Editing a nanobody against a bacterial RelE/StbE family toxin

The target was a bacterial type II toxin-antitoxin system mRNA interferase toxin of the RelE/StbE family.

Target sequence: MIIHVHRRFKKRYVKLSPFLREKIDRVIMLFEQTPFAPSLCNHALVGALKDKRAISVTSDIRIIYEMEGEHAVVLFLDVGRHGQVYK

Starting nanobody, numbered sequentially along the chain: QVQLVESGGGLVQAGGSLRLSCAASGRTSRTGIDGWFRQAQGKEREFVATIGGRRGSTYYTNSVKGRFTISRDDATNTVYLQMNSLKPEDTAIYYCAALKLVFREDDDNNEIKNYWGQGTQVTVSS

Backbone model:
């Protein structure tokens, strides 16, 4: 798996608290090995975000991503609170 | 560039203990995430434990909680996995890992990179 990050993901990540960044880092480490681990709550999105997926960091924080070749290449598009990333 | 070398594996009887070490060179941040994964023969590599952040927060997979302890010595750039009450199902190659997020101010080459050791064999006999 190759993981790239979008500029928007980077900008939001660096503004999050050190506590949230640590949780995101652990989620990313788990995702690279086991993208469908139950704790990630990995699911496809609909509507304006069709063809995108979400994984959970906390009850409120999500990573939005897209993939190619069944997770051969992944692009992390966004990270943040549910209301911020699902527009 | 980060290089990781595991040591401390071996053969042990069920109920025994082992301490794994992961020496790192070239580590760029002490607030990063370090972890242990394991791979049993014929299975996918699975998560075991992580340690990270400035406070050294720890997480464990359910099957090792209460038996394994991850720790980190920043002075020697070494991560440890203390394994107690070992069971035959703990038999695997154990890999240490370090996550590096490289965010540059330019938009080029923004990648997430996991660094992996070569692994150390742990065999638990009944």
């Amino acid at each position: 798996m190759i993981i790239h990050v979008h500029r928007r993901f980077k900008k939001r990540y660096v503004k999050l608290s050190p506590f949230l960044r640590e949780k995101i880092d652990r989620v990313i480490m788990l995702f690279e090995q086991t993208p469908f681990a139950p704790s990630l709550c990995n699911h496809a999105l609909v509507g304006a975000l069709k063809d995108k997926r979400a994984i959970s960091v906390t009850s409120d924080i999500r990573i939005i991503y897209e993939m190619e070749g069944e997770h051969a290449v992944v692009l992390f598009l966004d990270v943040g609170r549910h209301g911020q990333v699902y527009k | 560039q980060v290089q990781l070398v595991e040591s401390g594996g071996g053969l042990v009887q069920a109920g025994g203990s082992l301490r794994l070490s992961c020496a790192a060179s070239g580590r760029t941040s002490r607030t990063g995430i370090d972890g242990w994964f394991r791979q049993a023969q014929g299975k996918e590599r699975e998560f075991v434990a992580t340690i990270g952040g400035r406070r050294g927060s720890t997480y464990y997979t359910n099957s090792v909680k209460g038996r394994f302890t991850i720790s980190r010595d920043d002075a020697t750039n070494t991560v440890y996995l203390q394994m107690n009450s070992l069971k035959p199902e703990d038999t695997a190659i154990y890999y240490c890992a370090a996550l590096k997020l490289v965010f540059r101010e330019d938009d080029d080459n923004n990648e997430i990179k996991n660094y992996w050791g070569q692994g150390t064999q742990v065999t638990v006999s009944s």

All structures and binding effects described here were predicted by computation, and none was measured.

1. N114→R, in CDR3, outperformed the starting nanobody in silico. The asparagine had hydrogen-bonded to E32 on a target helix, and the longer, positively charged arginine formed a salt bridge with it. Binder L99 and L101 also gained contact with target M29 and I28, although CDR3 lost hydrogen bonds to target I3, V5 and K10. Either the charge pair or the added nonpolar contact may have helped. This variant became the working design.

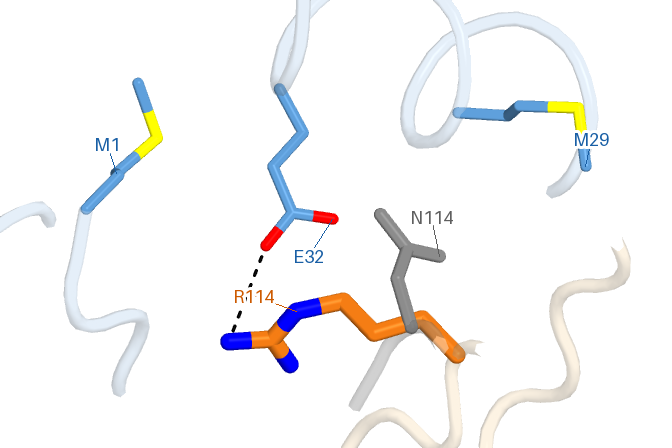
N114→R beside target M1, M29 and E32, with the old side chain in gray, the new one in orange and target residues in blue. Each close-up shows one of several predicted models, with close polar atoms joined by dashes; the text goes by what most predictions agree on, which may be fewer bonds.

2. G52→H, in CDR2, underperformed the working design in silico. Glycine had only grazed target E22, whereas histidine lay against E22 and D25 and hydrogen-bonded to D25. However, binder G53 lost its backbone hydrogen bond to E22, and binder L99 and L101 lost contact with target D25 and I28. The bulky ring may have displaced its neighbors, and it was not kept.

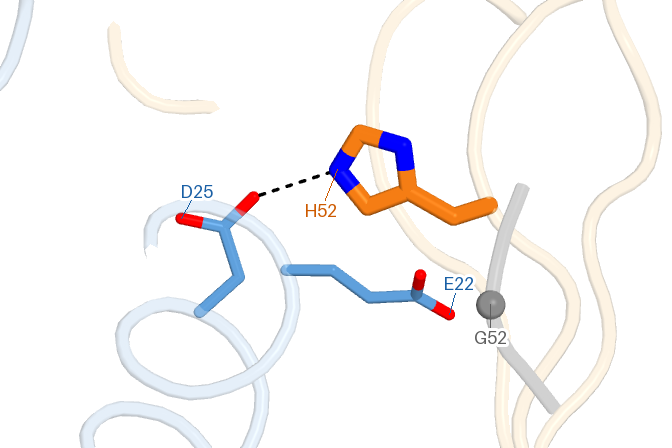
G52→H with target E22 and D25.

3. I33→L/E111→I underperformed by a wide margin in silico. I33, in CDR1, had rested on target E22, D25, R26 and M29, while E111, in CDR3, had formed a salt bridge with target K10. No reliable bound arrangement emerged for the variant, so its new contacts could not be read and neither edit could be singled out. Both were dropped.

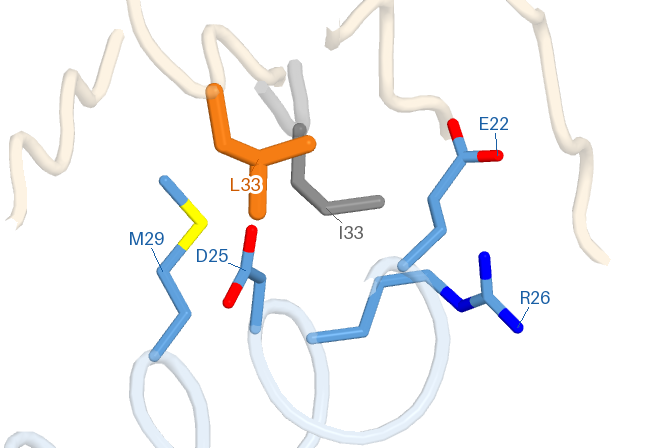
I33→L with target E22, D25, R26 and M29.

4. With F103→I/N109→I, both in CDR3, the nanobody underperformed heavily in silico and was discarded. F103 had lain against target K10 and Y13, while N109 had no lasting contact. The model could not place this variant with confidence. Losing a flat ring suited to the lysine's hydrocarbon stem and the tyrosine was a plausible cause, but the paired edits left that unproven.

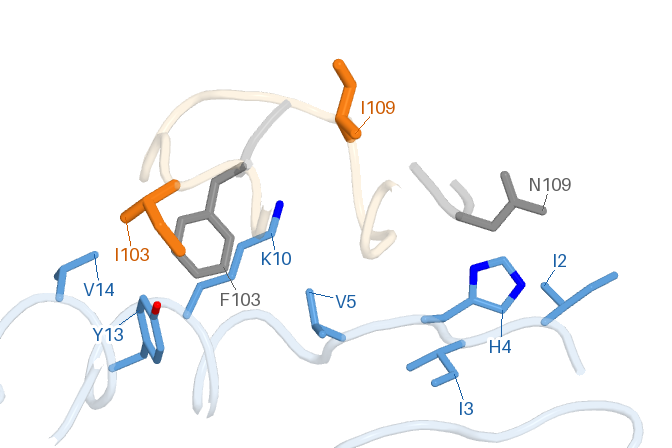
F103→I/N109→I with target I2, I3, H4, V5, K10, Y13 and V14.

5. N109→D performed about level with the working design in silico. Neither asparagine nor the similarly sized aspartate engaged the target consistently, which suggested that a negative charge mattered little at this CDR3 position. N109 stayed.

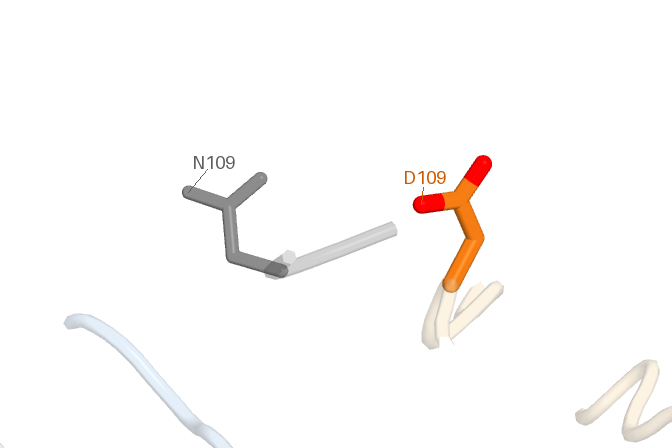
N109→D, with the old binder overlaid on the new pose and no target residue near enough to draw.

6. R30→N/I33→L/E111→I underperformed severely in silico. R30, in CDR1, had no persistent partner on the target, and the other edits again altered the contact with the target's E22–M29 stretch and removed the charge facing K10. Once more the complex could not be modelled reliably. The edit at position 30 did not rescue the pair, and nothing was carried forward.

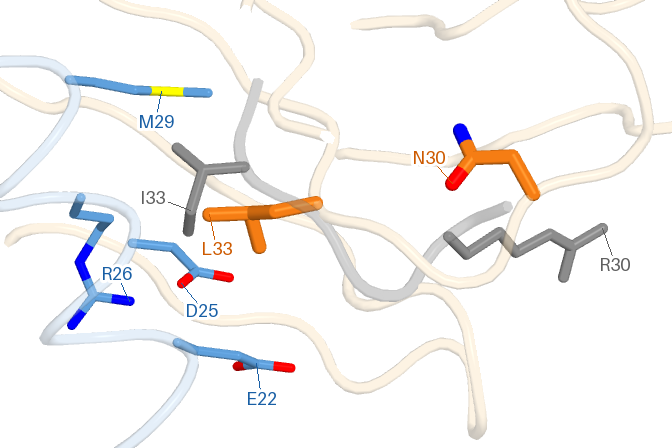
I33→L and R30→N with target E22, D25, R26 and M29.

7. On its own, I33→L underperformed in silico. Leucine still met target D25, R26 and M29 but no longer touched E22, and binder R55 lost target F19. The two side chains are equally large and similarly hydrophobic, so shape was the likely difference: isoleucine branches closer to the backbone and may have sat better on this helix. I33 was retained.

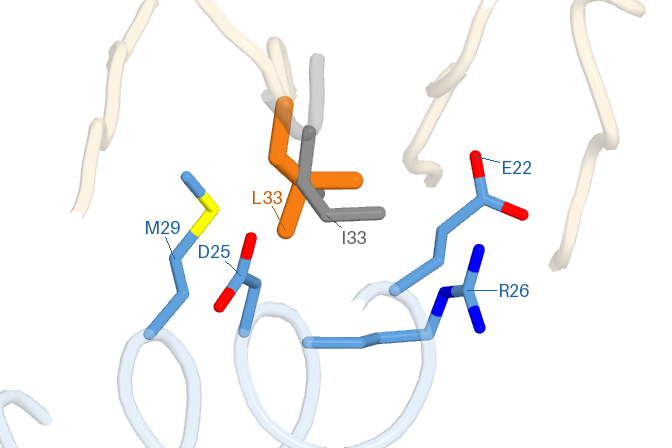
I33→L with target E22, D25, R26 and M29.

8. E111→I alone also underperformed in silico and was rejected. The salt bridge to target K10 disappeared, and isoleucine found no stable contact in its place. A new hydrogen bond from binder T50 to target R26 did not compensate. An acid appeared to suit this part of CDR3, near a basic patch of the target. This edit and I33→L were each less damaging alone than together.

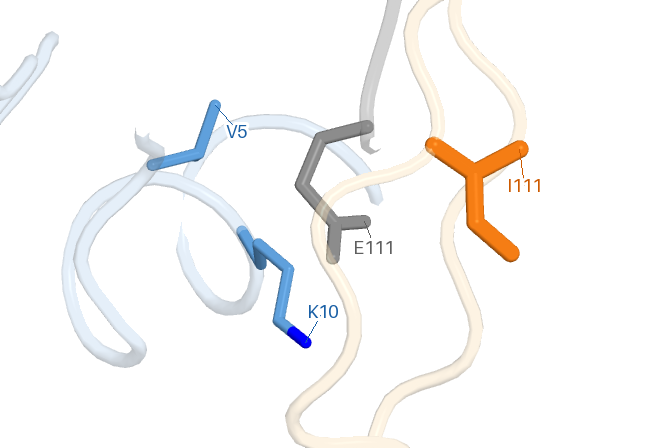
E111→I with target V5 and K10.

9. L101→F/F103→W, both in CDR3, outperformed the working design in silico. Phenylalanine at 101 kept the leucine's contacts with target Y13 and I28 and added D25. Tryptophan at 103 held on to target K10 and Y13 and extended to V5 on a strand. The larger rings probably covered this mostly nonpolar surface more fully, though the variant did not separate their contributions. Both were carried forward, despite an unfavorable approach of binder R54 to the like-charged target R21.

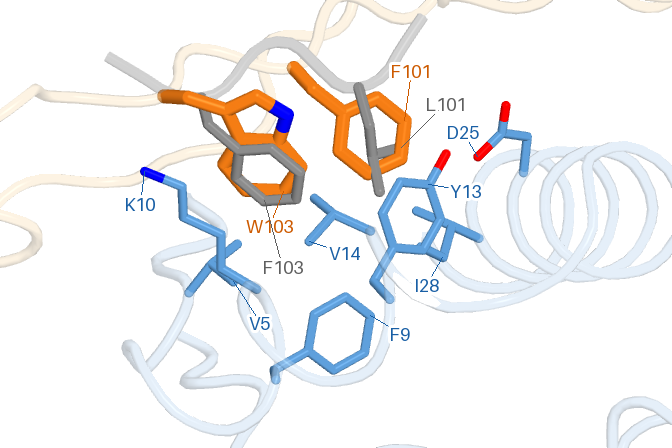
L101→F/F103→W with target V5, F9, K10, Y13, V14, D25 and I28.

10. D34→G, at the end of CDR1, underperformed drastically in silico. The aspartate had only brushed target M29, yet without it no trustworthy complex was predicted. The contacts did not explain this. Glycine may have loosened the backbone next to binder I33, and the edit was abandoned.

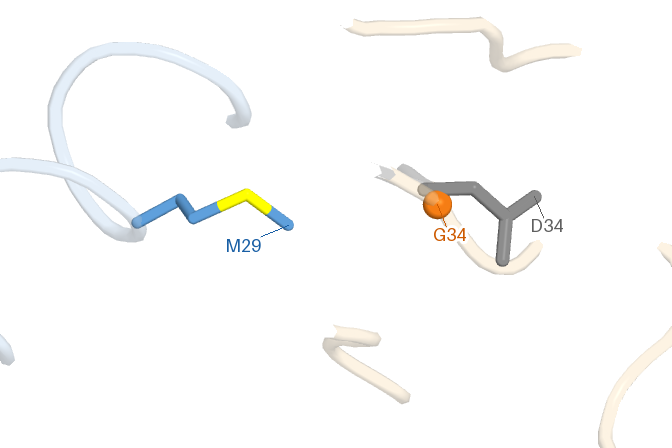
D34→G with target M29.

11. L99→D, near the start of CDR3, underperformed by a large margin in silico. Leucine had nestled against target I28 and M29, and the variant had no dependable docked structure. Aspartate would have put a charge against those hydrophobic residues, near the acidic target D25 and E32, so lost packing and repulsion were both plausible. L99 stayed.

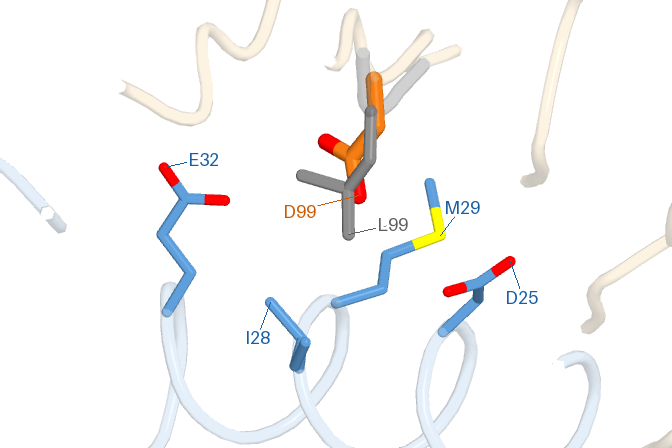
L99→D with target D25, I28, M29 and E32.

12. Y59→I, on the CDR2 side of the nanobody, underperformed sharply in silico. Isoleucine touched target R26 just as tyrosine had, so the local contacts did not account for the drop. Nearby, binder R54 and R55 lost backbone hydrogen bonds to target E22, and R55 left target P18, while binder T50 gained a hydrogen bond to R26. The aromatic ring may have helped position CDR2, and tyrosine was kept.

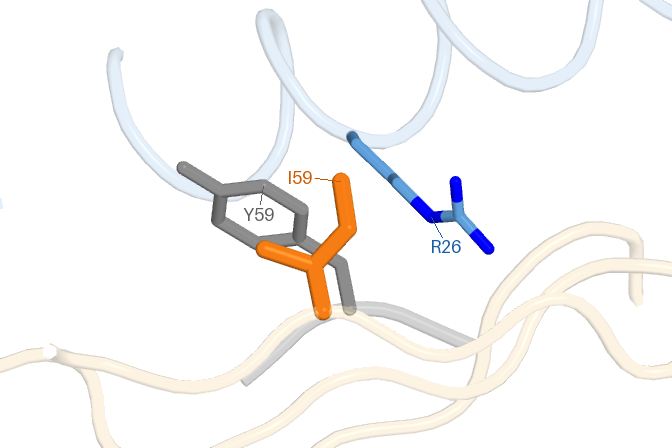
Y59→I with target R26.

13. F101→L, a return to the original residue, underperformed in silico. Leucine touched target Y13 and D25 but missed I28, which the ring had reached, and CDR2 lost contacts with target P18 and E22. Since W103 was unchanged, this showed that phenylalanine was contributing in this background, probably through its greater reach. F101 remained in the working design.

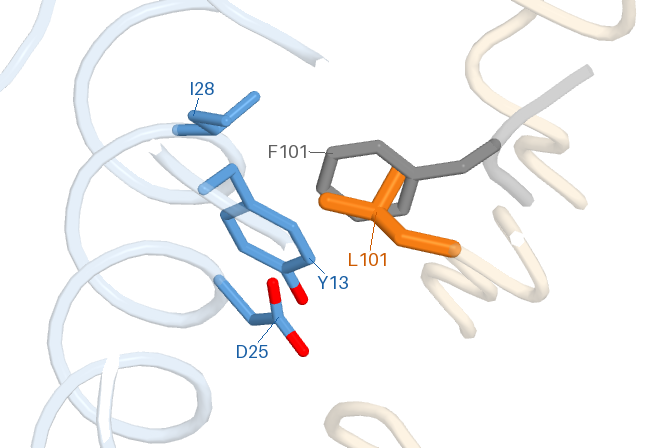
F101→L with target Y13, D25 and I28.

14. R114→V outperformed the working design by a wide margin in silico. Valine gave up the salt bridge with target E32 but still lay against that residue and added M29. In the framework, binder E44 gained a hydrogen bond to target S39 and F47 met target R26, while the close approach of binder R54 to target R21 disappeared. Arginine's earlier advantage over asparagine may thus have owed something to its hydrocarbon stem, with compact valine fitting better still. The edit was adopted.

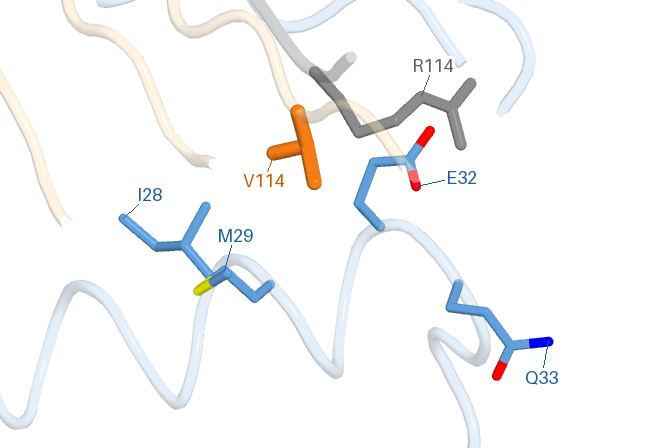
R114→V with target I28, M29, E32 and Q33.

15. D34→M/G52→V/F101→L outperformed in silico and became the working design. In CDR1, methionine made no regular target contact, like the aspartate before it. In CDR2, valine settled against target E22 where glycine had hardly reached, and binder T50 gained a hydrogen bond to E22 as binder S57 lost one. In CDR3, leucine kept target Y13 but lost D25. Valine may have filled a space too tight for histidine, but no edit could be credited individually, and F101→L had been unfavorable alone in an earlier background.

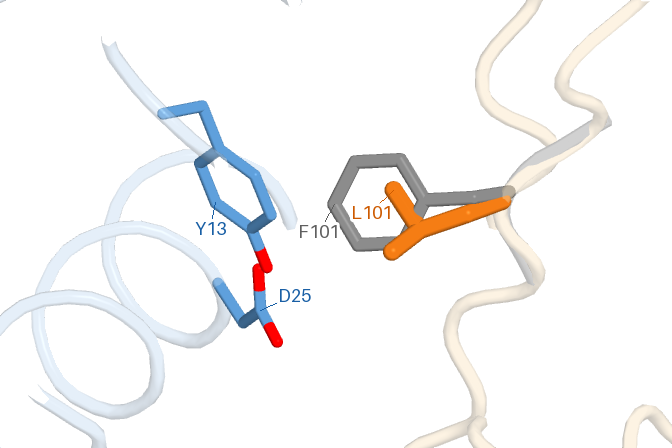
F101→L with target Y13 and D25.

16. R104→S made no real difference in silico. Both residues only skimmed target K10, so the long, charged side chain apparently contributed little at this point in CDR3. The working design kept R104.

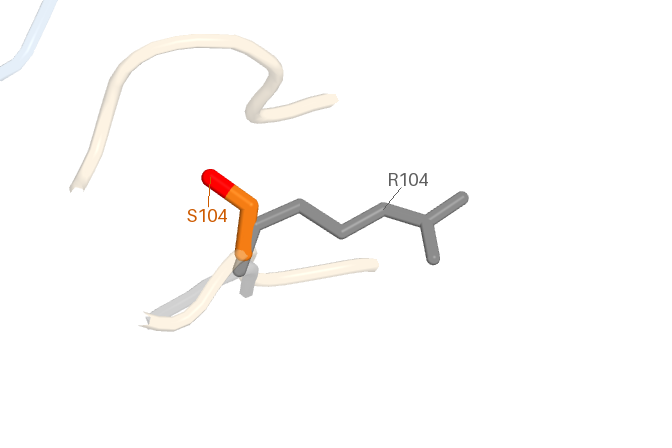
R104→S, with no target residue near enough to draw.

17. I33→N/D107→Q/N110→V underperformed in silico and was not adopted. In CDR1, asparagine hydrogen-bonded to target D25 but lost the isoleucine's contact with M29. In CDR3, neutral glutamine lost the aspartate's salt bridge to target K10 and its contact with R7. Valine at 110 preserved the backbone hydrogen bond to target V5, while its packing shifted from V5 to K10. The lost hydrophobic contact and charge pair were both reasonable suspects, but their effects were not separated.

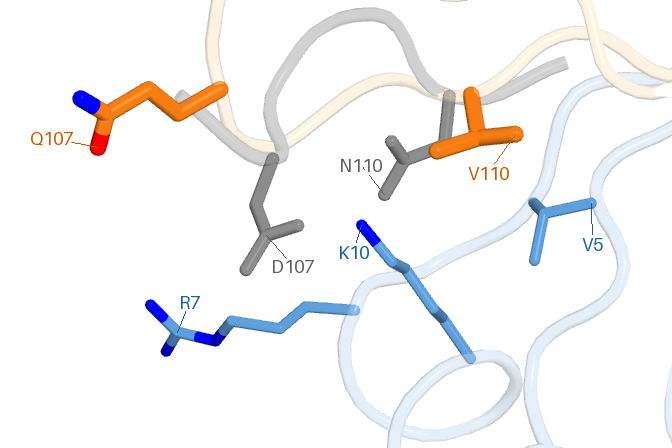
D107→Q and N110→V with target V5, R7 and K10.

The best design overall was variant 15, which carried D34→M/G52→V/F103→W/N114→V relative to the start. It far outperformed the starting nanobody in silico, and its interface was predicted with confidence.

Final sequence: QVQLVESGGGLVQAGGSLRLSCAASGRTSRTGIMGWFRQAQGKEREFVATIVGRRGSTYYTNSVKGRFTISRDDATNTVYLQMNSLKPEDTAIYYCAALKLVWREDDDNNEIKVYWGQGTQVTVSS

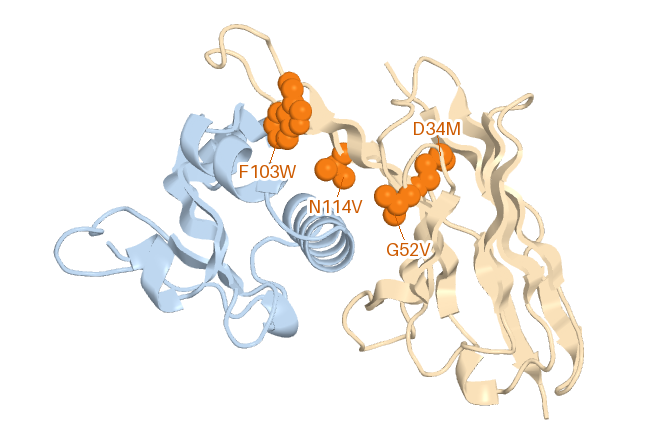
The whole final complex, with the target in pale blue, the binder in pale orange and side chains that differ from the start as orange spheres.

For this target, the predictions favored hydrophobic cover over the helix carrying D25, I28 and M29, supplied by isoleucine at binder position 33, leucine at 99 and valine at 114, with framework F37 and W116 alongside. They favored a large aromatic at 103 against target V5, K10 and Y13, while position 101 accommodated leucine or phenylalanine, depending on the background. Near target E22, the best design had valine at 52 and tyrosine at 59. Binder N110 and I112 paired through their backbones with the target strand at V5 and I3, and the acids D107 and E111 lay near the target's basic face, with D107 bridging to K10 in the final model. Positions 104 and 109 tolerated the polar replacements tried.

The predictions argued against a negative charge at 99, glycine at 34, histidine at 52, leucine at 33, and isoleucine at 59 or 111. A new hydrogen bond or salt bridge was not in itself a guide to better predicted binding, and the largest step forward came from replacing a salt-bridging arginine with a small hydrophobic side chain beside target M29.